# A nanobody against a CN hydrolase domain

An exposed hydrophobic patch bordered by polar groups sets a binder two chemical tasks. It must cover the nonpolar side chains, and it must compensate for the water it strips from neighboring charges and backbone. Our target, a CN hydrolase domain-containing protein from Chloroflexota, offers such a site, with aliphatic residues on strands and an arginine and a glutamate in the surrounding loops.

Target sequence: MSTSIPSFNQYRVAAIQYEPTLGEKEKNVTALLRLVEEAAQHDARLIVLPEMATTGYCWESRSEVAPYVEPIPGPTTERFQQVAARYGSIIALGLPEVDPTTDVYYNSLALLGPEGVIGTYRKIHSYIAEPRWARVAGRKIT

Starting nanobody: QVQLVESGGGLVQPGRSLRLSCAASGYIFSLAGFAWYRQAPGKQRELVASIRSSGSIKYADSVKGRFTISRDNGKNTVYLQMNSLKPEDTAVYYCNVAGSEYWGQGTQVTVSS

Predicted complex (target, then binder):
């Protein structure tokens, strides 16, 4: 019937190791989707990708990153969310974001689950010297 | 291994109340959304109520004002308080990780005089 020993809630976590090719968004996303799907197939319930995984991190200006920014939700998060839904996993995805109402760019983390975006985190403070293409924003809590 | 275990069903008279519980394990409870569905004999499974990780809630029109969904992240448990029960609420009630294929085995609720 009941156990006399408390059971602990345990689940597998995967941290994806991937070195994105700068500016090759579709190549990076395709590779990452395959890695994420593989982790989900091995019962990873939380799958964490690197910061700016879809595009790479080292951008010099707004104009360089502009072709790659997306709203959240948007085309790239929707592709990863489909994997989250298929396998019942939660995916933490780093990507460059544009807020369509303000046209401000962010270095963002999207938490994606089976029913959609669980929440977003815009980097509250980055390296103080200069966010050449992104703004530091207040913490977004969902 | 994701597991969802429903409890609290039973036979009750119209107008009475029941509280269903769904204990969840093998998943990140605080980040998950959950839903209660029900299925009466010969009918399709229908959404009753859902609750997002944010606490945002939706109800089917047929249960608004009578049923309340809630969650306790400390106990990894989702609840459905069912008040003013009617014969048409008779069904097997299922807990689901919202948007996923993870389902419990269900608990029978029968409302009959």
């Amino acid at each position: 019937m009941s156990t006399s020993i408390p059971s602990f809630n345990q689940y597998r976590v995967a941290a994806i190791q991937y070195e994105p090719t700068l500016g090759e968004k579709e190549k990076n996303v395709t590779a990452l989707l395959r890695l994420v799907e593989e982790a989900a197939q091995h019962d990873a319930r939380l799958i964490v990708l690197p910061e700016m995984a879809t595009t790479g991190y080292c951008w010099e200006s707004r104009s360089e990153v502009a072709p790659y920014v997306e709203p959240i939700p948007g085309p790239t998060t929707e592709r990863f969310q489909q994997v989250a839904a298929r396998y019942g996993s939660i995916i933490a995805l780093g990507l460059p974001e544009v807020d369509p109402t303000t046209d401000v760019y962010y270095n963002s983390l999207a938490l994606l689950g089976p029913e959609g975006v669980i929440g977003t985190y815009r980097k509250i403070h980055s390296y103080i010297a200069e966010p050449r293409w992104a703004r530091v924003a207040g913490r977004k809590i969902t | 291994q994701v597991q969802l275990v429903e409890s609290g069903g039973g036979l009750v008279q119209p107008g009475r109340s029941l509280r269903l519980s769904c204990a969840a394990s093998g998943y990140i409870f605080s980040l998950a959304g959950f839903a209660w569905y029900r299925q009466a004999p010969g009918k399709q499974r229908e959404l009753v109520a859902s609750i997002r990780s944010s606490g945002s809630i939706k109800y089917a029109d047929s249960v608004k004002g009578r049923f309340t969904i809630s969650r306790d992240n400390g106990k990894n448990t989702v609840y459905l308080q069912m008040n003013s029960l009617k014969p048409e609420d008779t069904a097997v009630y299922y807990c689901n990780v919202a948007g996923s294929e993870y389902w419990g085995q269900g608990t029978q609720v029968t409302v009959s005089s």

All structures here are models, and the effects on binding are estimates that no experiment has tested. Numbering runs sequentially along each chain, without an antibody numbering scheme. Each trial makes a replacement in the running best, initially the starting nanobody, and is compared with it.

## CDR1 and the patch around target I90

We begin with L31→V, and predicted affinity decreases sharply. Binder L31 rests against target I90, whereas the valine variant cannot be placed with confidence. Valine is also hydrophobic, but it is shorter and branches closer to the backbone, so it may fail to reach its partner.

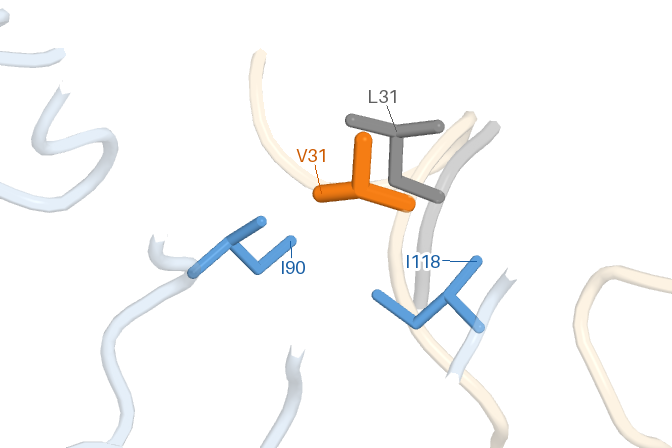
L31→V laid onto the earlier pose near target I90 and I118, with the old side chain gray, the new one orange and target residues blue. These views use one predicted model apiece and draw its polar contacts as dashes; the description keeps to bonds found in a majority of the models.

Y27→M scores below the running best. Binder Y27 lies against target R45, G88 and I90 and hydrogen-bonds to the G88 backbone, while its own backbone bonds to target N9. Methionine yields no reliable pose, plausibly because it lacks both the flat ring and the hydroxyl.

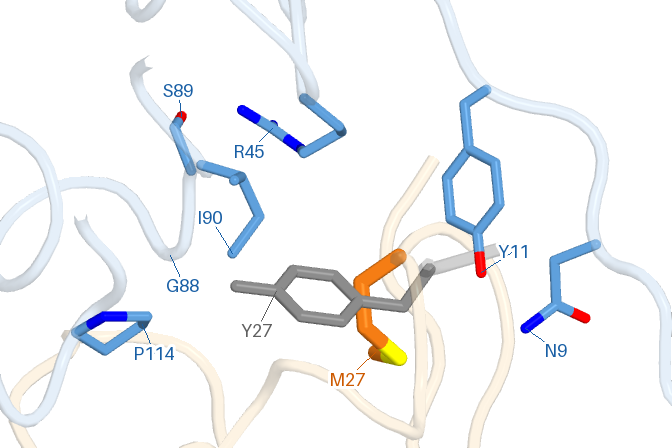
Y27→M with target N9, R45, G88 and I90 among the residues drawn.

## CDR2 and CDR3 beside target I118 and E115

With S53→L, predicted affinity decreases steeply. Binder S53 only grazes target I118. Leucine might seem a natural partner for an isoleucine, but the modeled complex becomes uncertain. The bulk may not fit, although so faint a contact explains little.

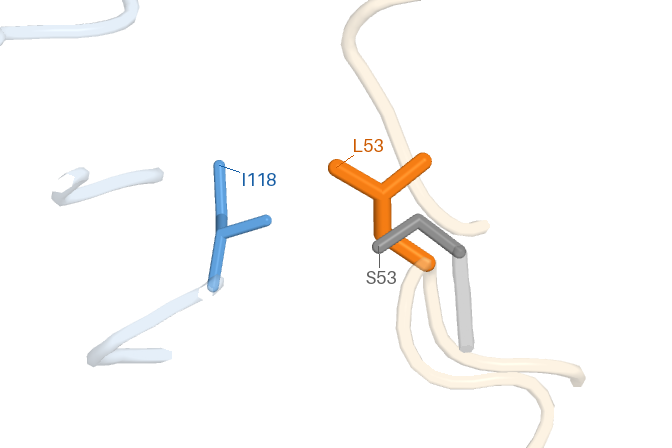
S53→L laid onto the earlier pose beside target I118.

A98→H also scores below the running best. The methyl group of binder A98 meets target E115. Histidine could in principle hydrogen-bond to glutamate, yet no dependable arrangement emerges, suggesting that the ring is too large here.

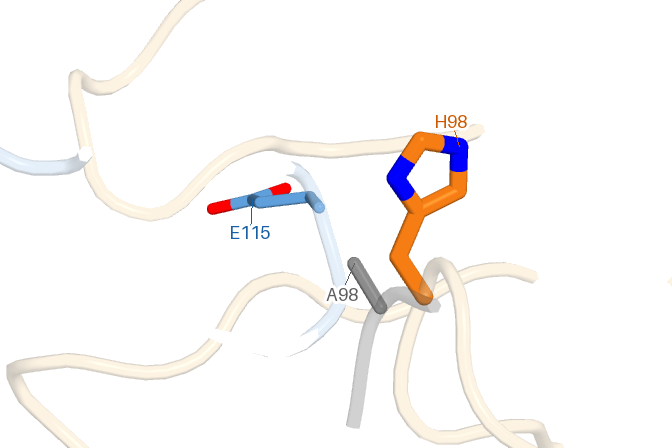
A98→H beside target E115.

Next comes G99→W, which brings a large decrease in predicted affinity. Binder G99 skims target A85, P114 and E115, and the tryptophan variant has no well-defined placement. An indole may crowd the target or distort a turn that relies on glycine.

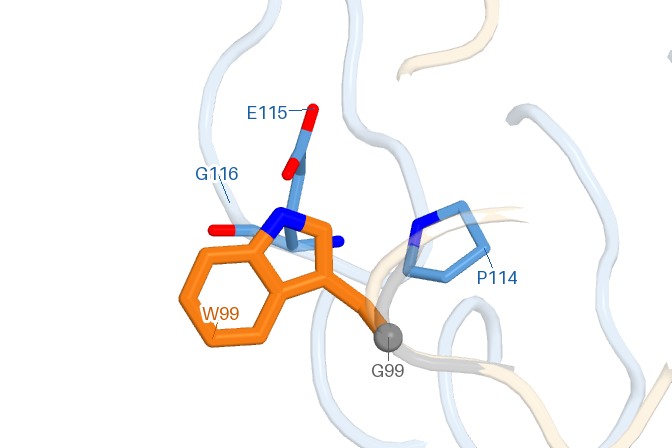
G99→W laid onto the earlier pose near target P114, E115 and G116.

## The side chains of binder positions 28, 52 and 31

I28→V leaves predicted affinity essentially unchanged. Binder I28 nestles among target Y11, R45, L46 and I90, and valine keeps all of these but L46. Reaching L46 therefore appears dispensable. The running best retains isoleucine.

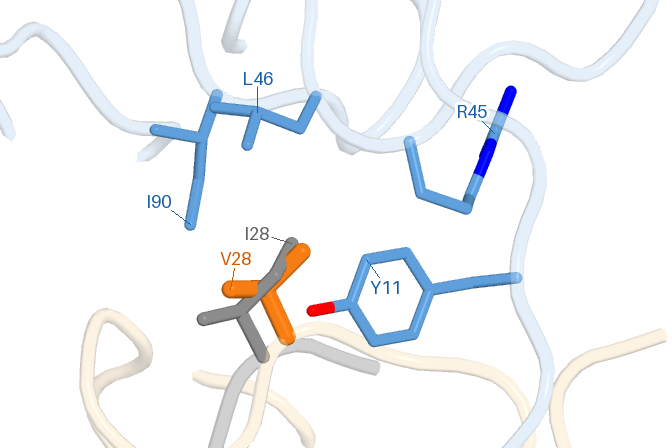
I28→V among target Y11, R45, L46 and I90.

The replacement R52→Y scores far below the running best. Binder R52 leans against target E115, while the tyrosine variant finds no convincing position on the target. Losing a positive charge near glutamate, or introducing a stiff ring, could be responsible, though the original model shows no salt bridge.

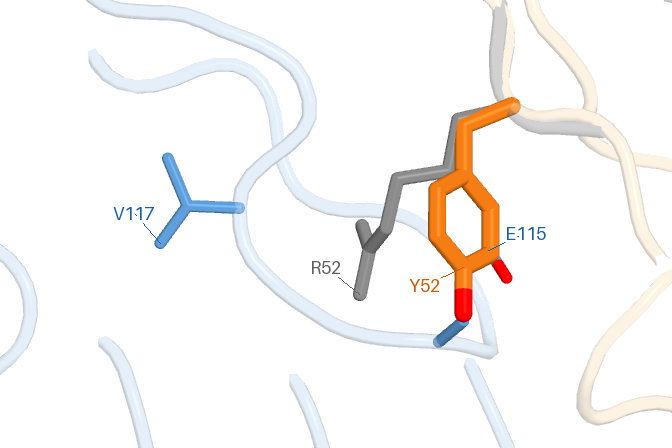
R52→Y laid onto the earlier pose near target E115 and V117.

Predicted affinity decreases greatly with L31→F. Leucine's contact with target I90 gives way to an uncertain pose. Since both the smaller valine and the larger phenylalanine fare poorly, shape seems to matter as well as hydrophobicity.

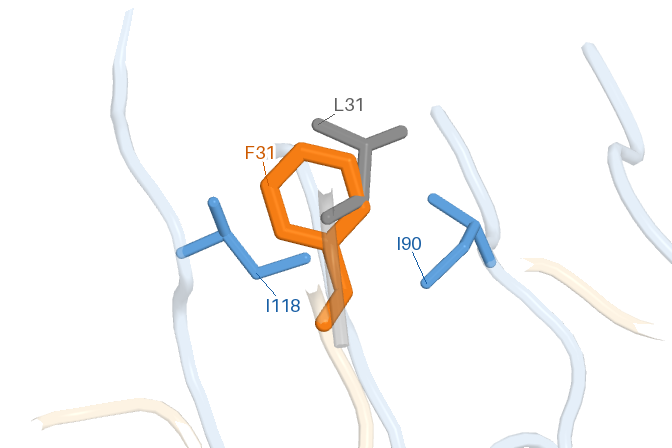
L31→F near target I90 and I118.

L31→D likewise scores far below the running best, with no trustworthy model of the complex. Aspartate branches like leucine but would bring a carboxylate toward target I90, probably paying to shed water without gaining a polar partner. Leucine stays.

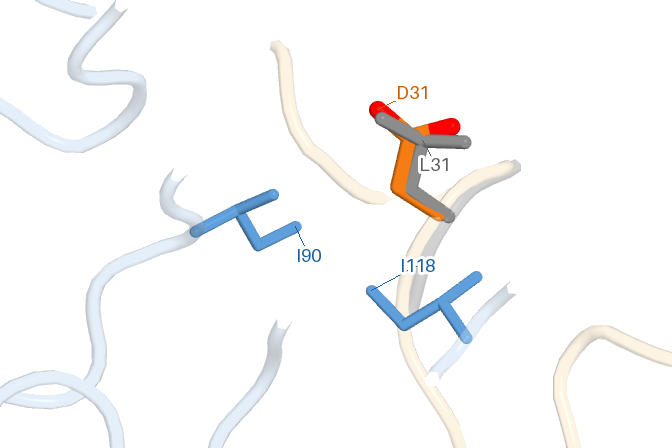
L31→D laid onto the earlier pose near target I90 and I118.

## The glycines of CDR1 and CDR3

For G26→N, predicted affinity decreases. Binder G26 hydrogen-bonds through its backbone to target N9, and the asparagine variant cannot be positioned reliably. Asparagine has the same backbone groups, so the difficulty may lie in loop conformation or available space.

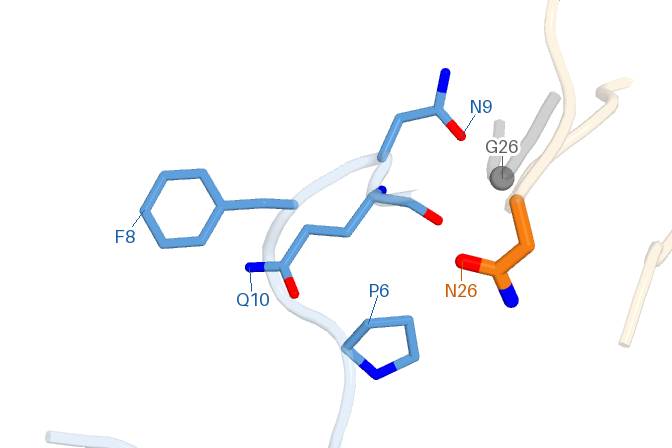
G26→N near target P6, F8, N9 and Q10.

G99→I scores far below the running best. Glycine's light contact with target A85, P114 and E115 is replaced by an unresolved binding mode. Isoleucine is smaller than tryptophan, but its β-branch restricts the backbone and may be hard to accommodate.

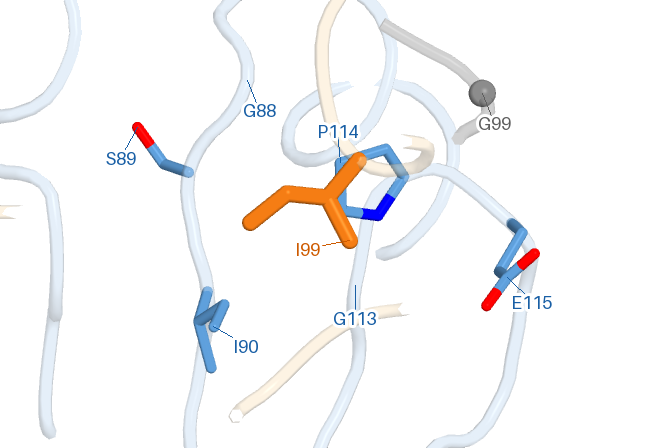
G99→I laid onto the earlier pose near target G88, I90, P114 and E115.

G99→N produces another large decrease in predicted affinity, again leaving the pose in doubt. Aromatic, aliphatic and polar replacements all do badly beside target P114 and E115. The simplest inference is that this position needs glycine's small size or conformational freedom.

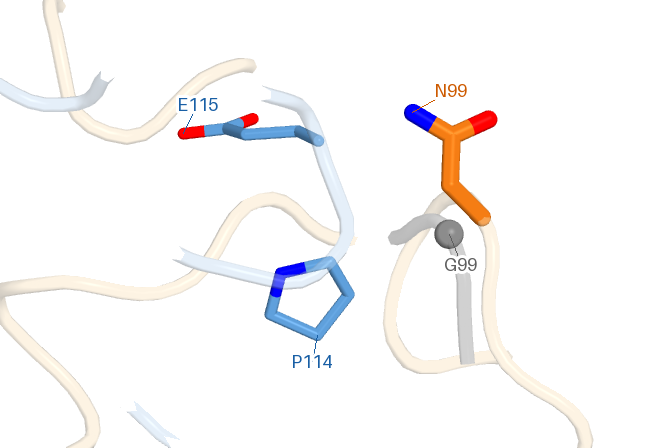
G99→N beside target P114 and E115.

With G26→A, the design scores far below the running best. Just a methyl group is added, yet the model no longer settles on a pose that supports the bond to target N9. The larger asparagine costs less, which points toward backbone geometry: asparagine adopts glycine's unusual angles more readily than alanine does.

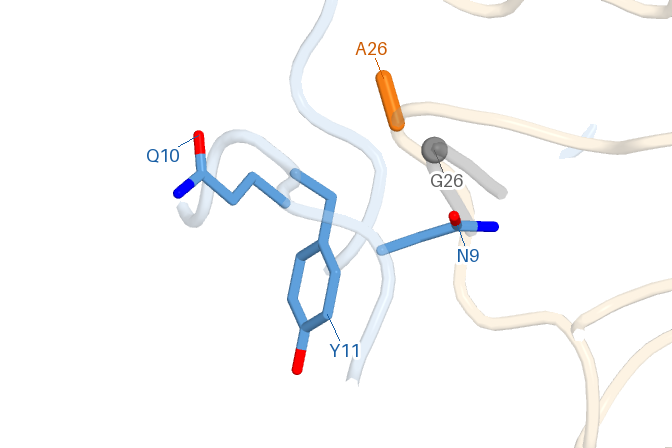
G26→A near target N9, Q10 and Y11.

## The loops facing target P114, N9 and Y11

S100→T scores above the running best. Binder S100 touches target P114, and threonine keeps that contact while also reaching target G88. Its extra methyl probably fills a small gap without sacrificing the hydroxyl. The T100 design becomes the running best.

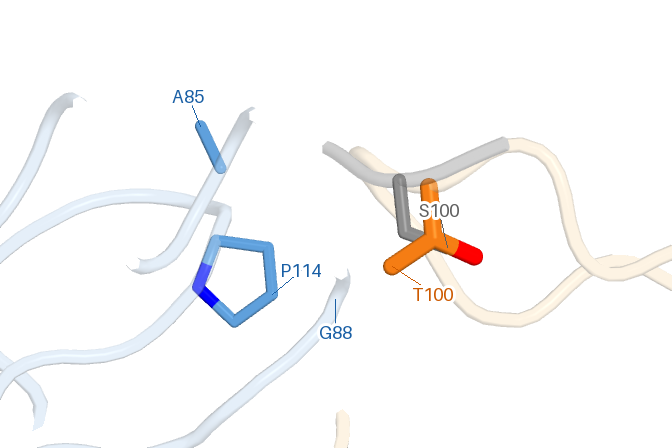
S100→T near target A85, G88 and P114.

On this background, G26→L decreases predicted affinity sharply. The glycine backbone bonds to target N9, whereas leucine leaves the binder's placement unclear. This agrees with the idea that the loop needs angles most accessible to glycine, so G26 is retained.

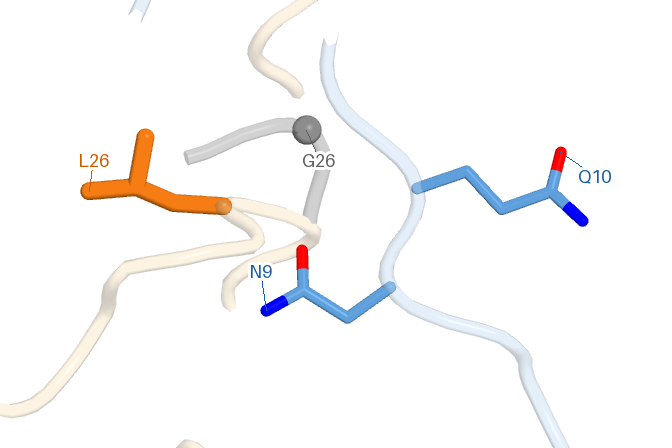
G26→L laid onto the earlier pose near target N9 and Q10.

With I28→P, predicted affinity increases greatly. In the running best, binder I28 contacts target Y11, L46 and I90. Proline keeps Y11 and I90 and exchanges L46 for R45, while binder R52 loses its contact with target E115.

Contacts alone do not explain the gain, because valine touched the same target residues in the starting background to little effect. Proline's ring may instead hold CDR1 in a shape suited to the site. This replacement is carried forward.

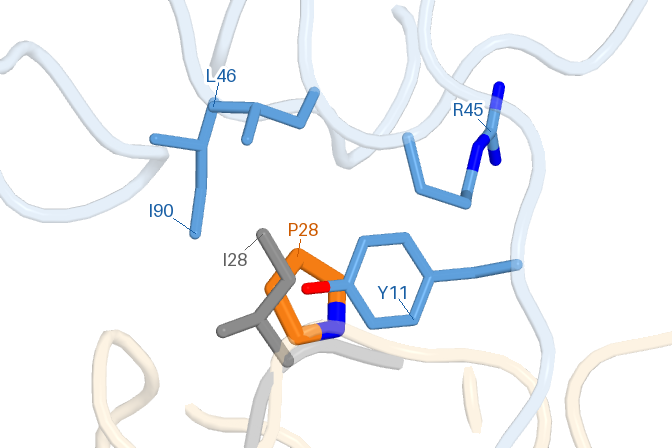
I28→P among target Y11, R45, L46 and I90.

## The assembled interface

The overall best design carries I28→P + S100→T and scores far above the starting nanobody, although its predicted interface is only moderately confident.

Final nanobody: QVQLVESGGGLVQPGRSLRLSCAASGYPFSLAGFAWYRQAPGKQRELVASIRSSGSIKYADSVKGRFTISRDNGKNTVYLQMNSLKPEDTAVYYCNVAGTEYWGQGTQVTVSS

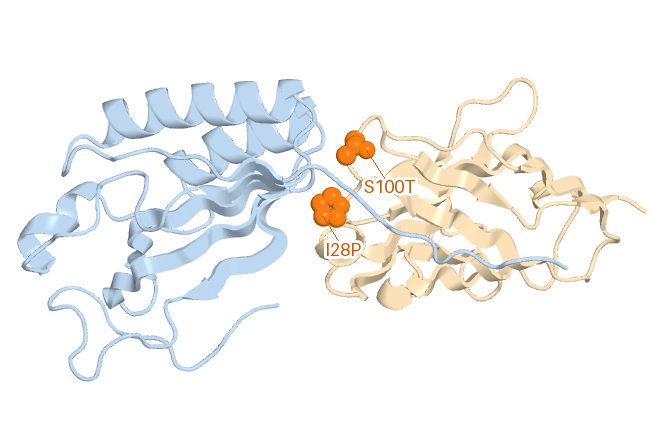
The final complex, with the target pale blue, the binder pale orange and the side chains that differ from the start as orange spheres.

## What this target wants from a binder

The predictions favor a closely fitted CDR1 over the target's hydrophobic patch. Binder G26 and Y27 supply backbone hydrogen bonds to target N9, which framework N76 also touches. Y27 adds a ring against target R45, G88 and I90 and a hydrogen bond to the G88 backbone. Position 28 does best with compact, rigid proline against target Y11, R45 and I90. Position 31 prefers leucine, which meets target I90 and L111 in the final model.

In CDR3, the predictions favor small residues: alanine at 98 beside target E115, glycine at 99, and threonine at 100 against target G88 and P114. Binder Y102 hydrogen-bonds to target R45 and the Y87 backbone and lies against G88, though no trial tests its contribution.

The models argue against replacing the glycines at binder positions 26 and 99, removing the tyrosine at 27, changing the shape or charge of L31, or adding bulk at 53 or 98. Tyrosine at 52 is also disfavored, even though R52 no longer contacts target E115 in the final design. Overall, the predictions favor compact replacements that refine the existing fit and preserve the loops' backbone hydrogen bonds.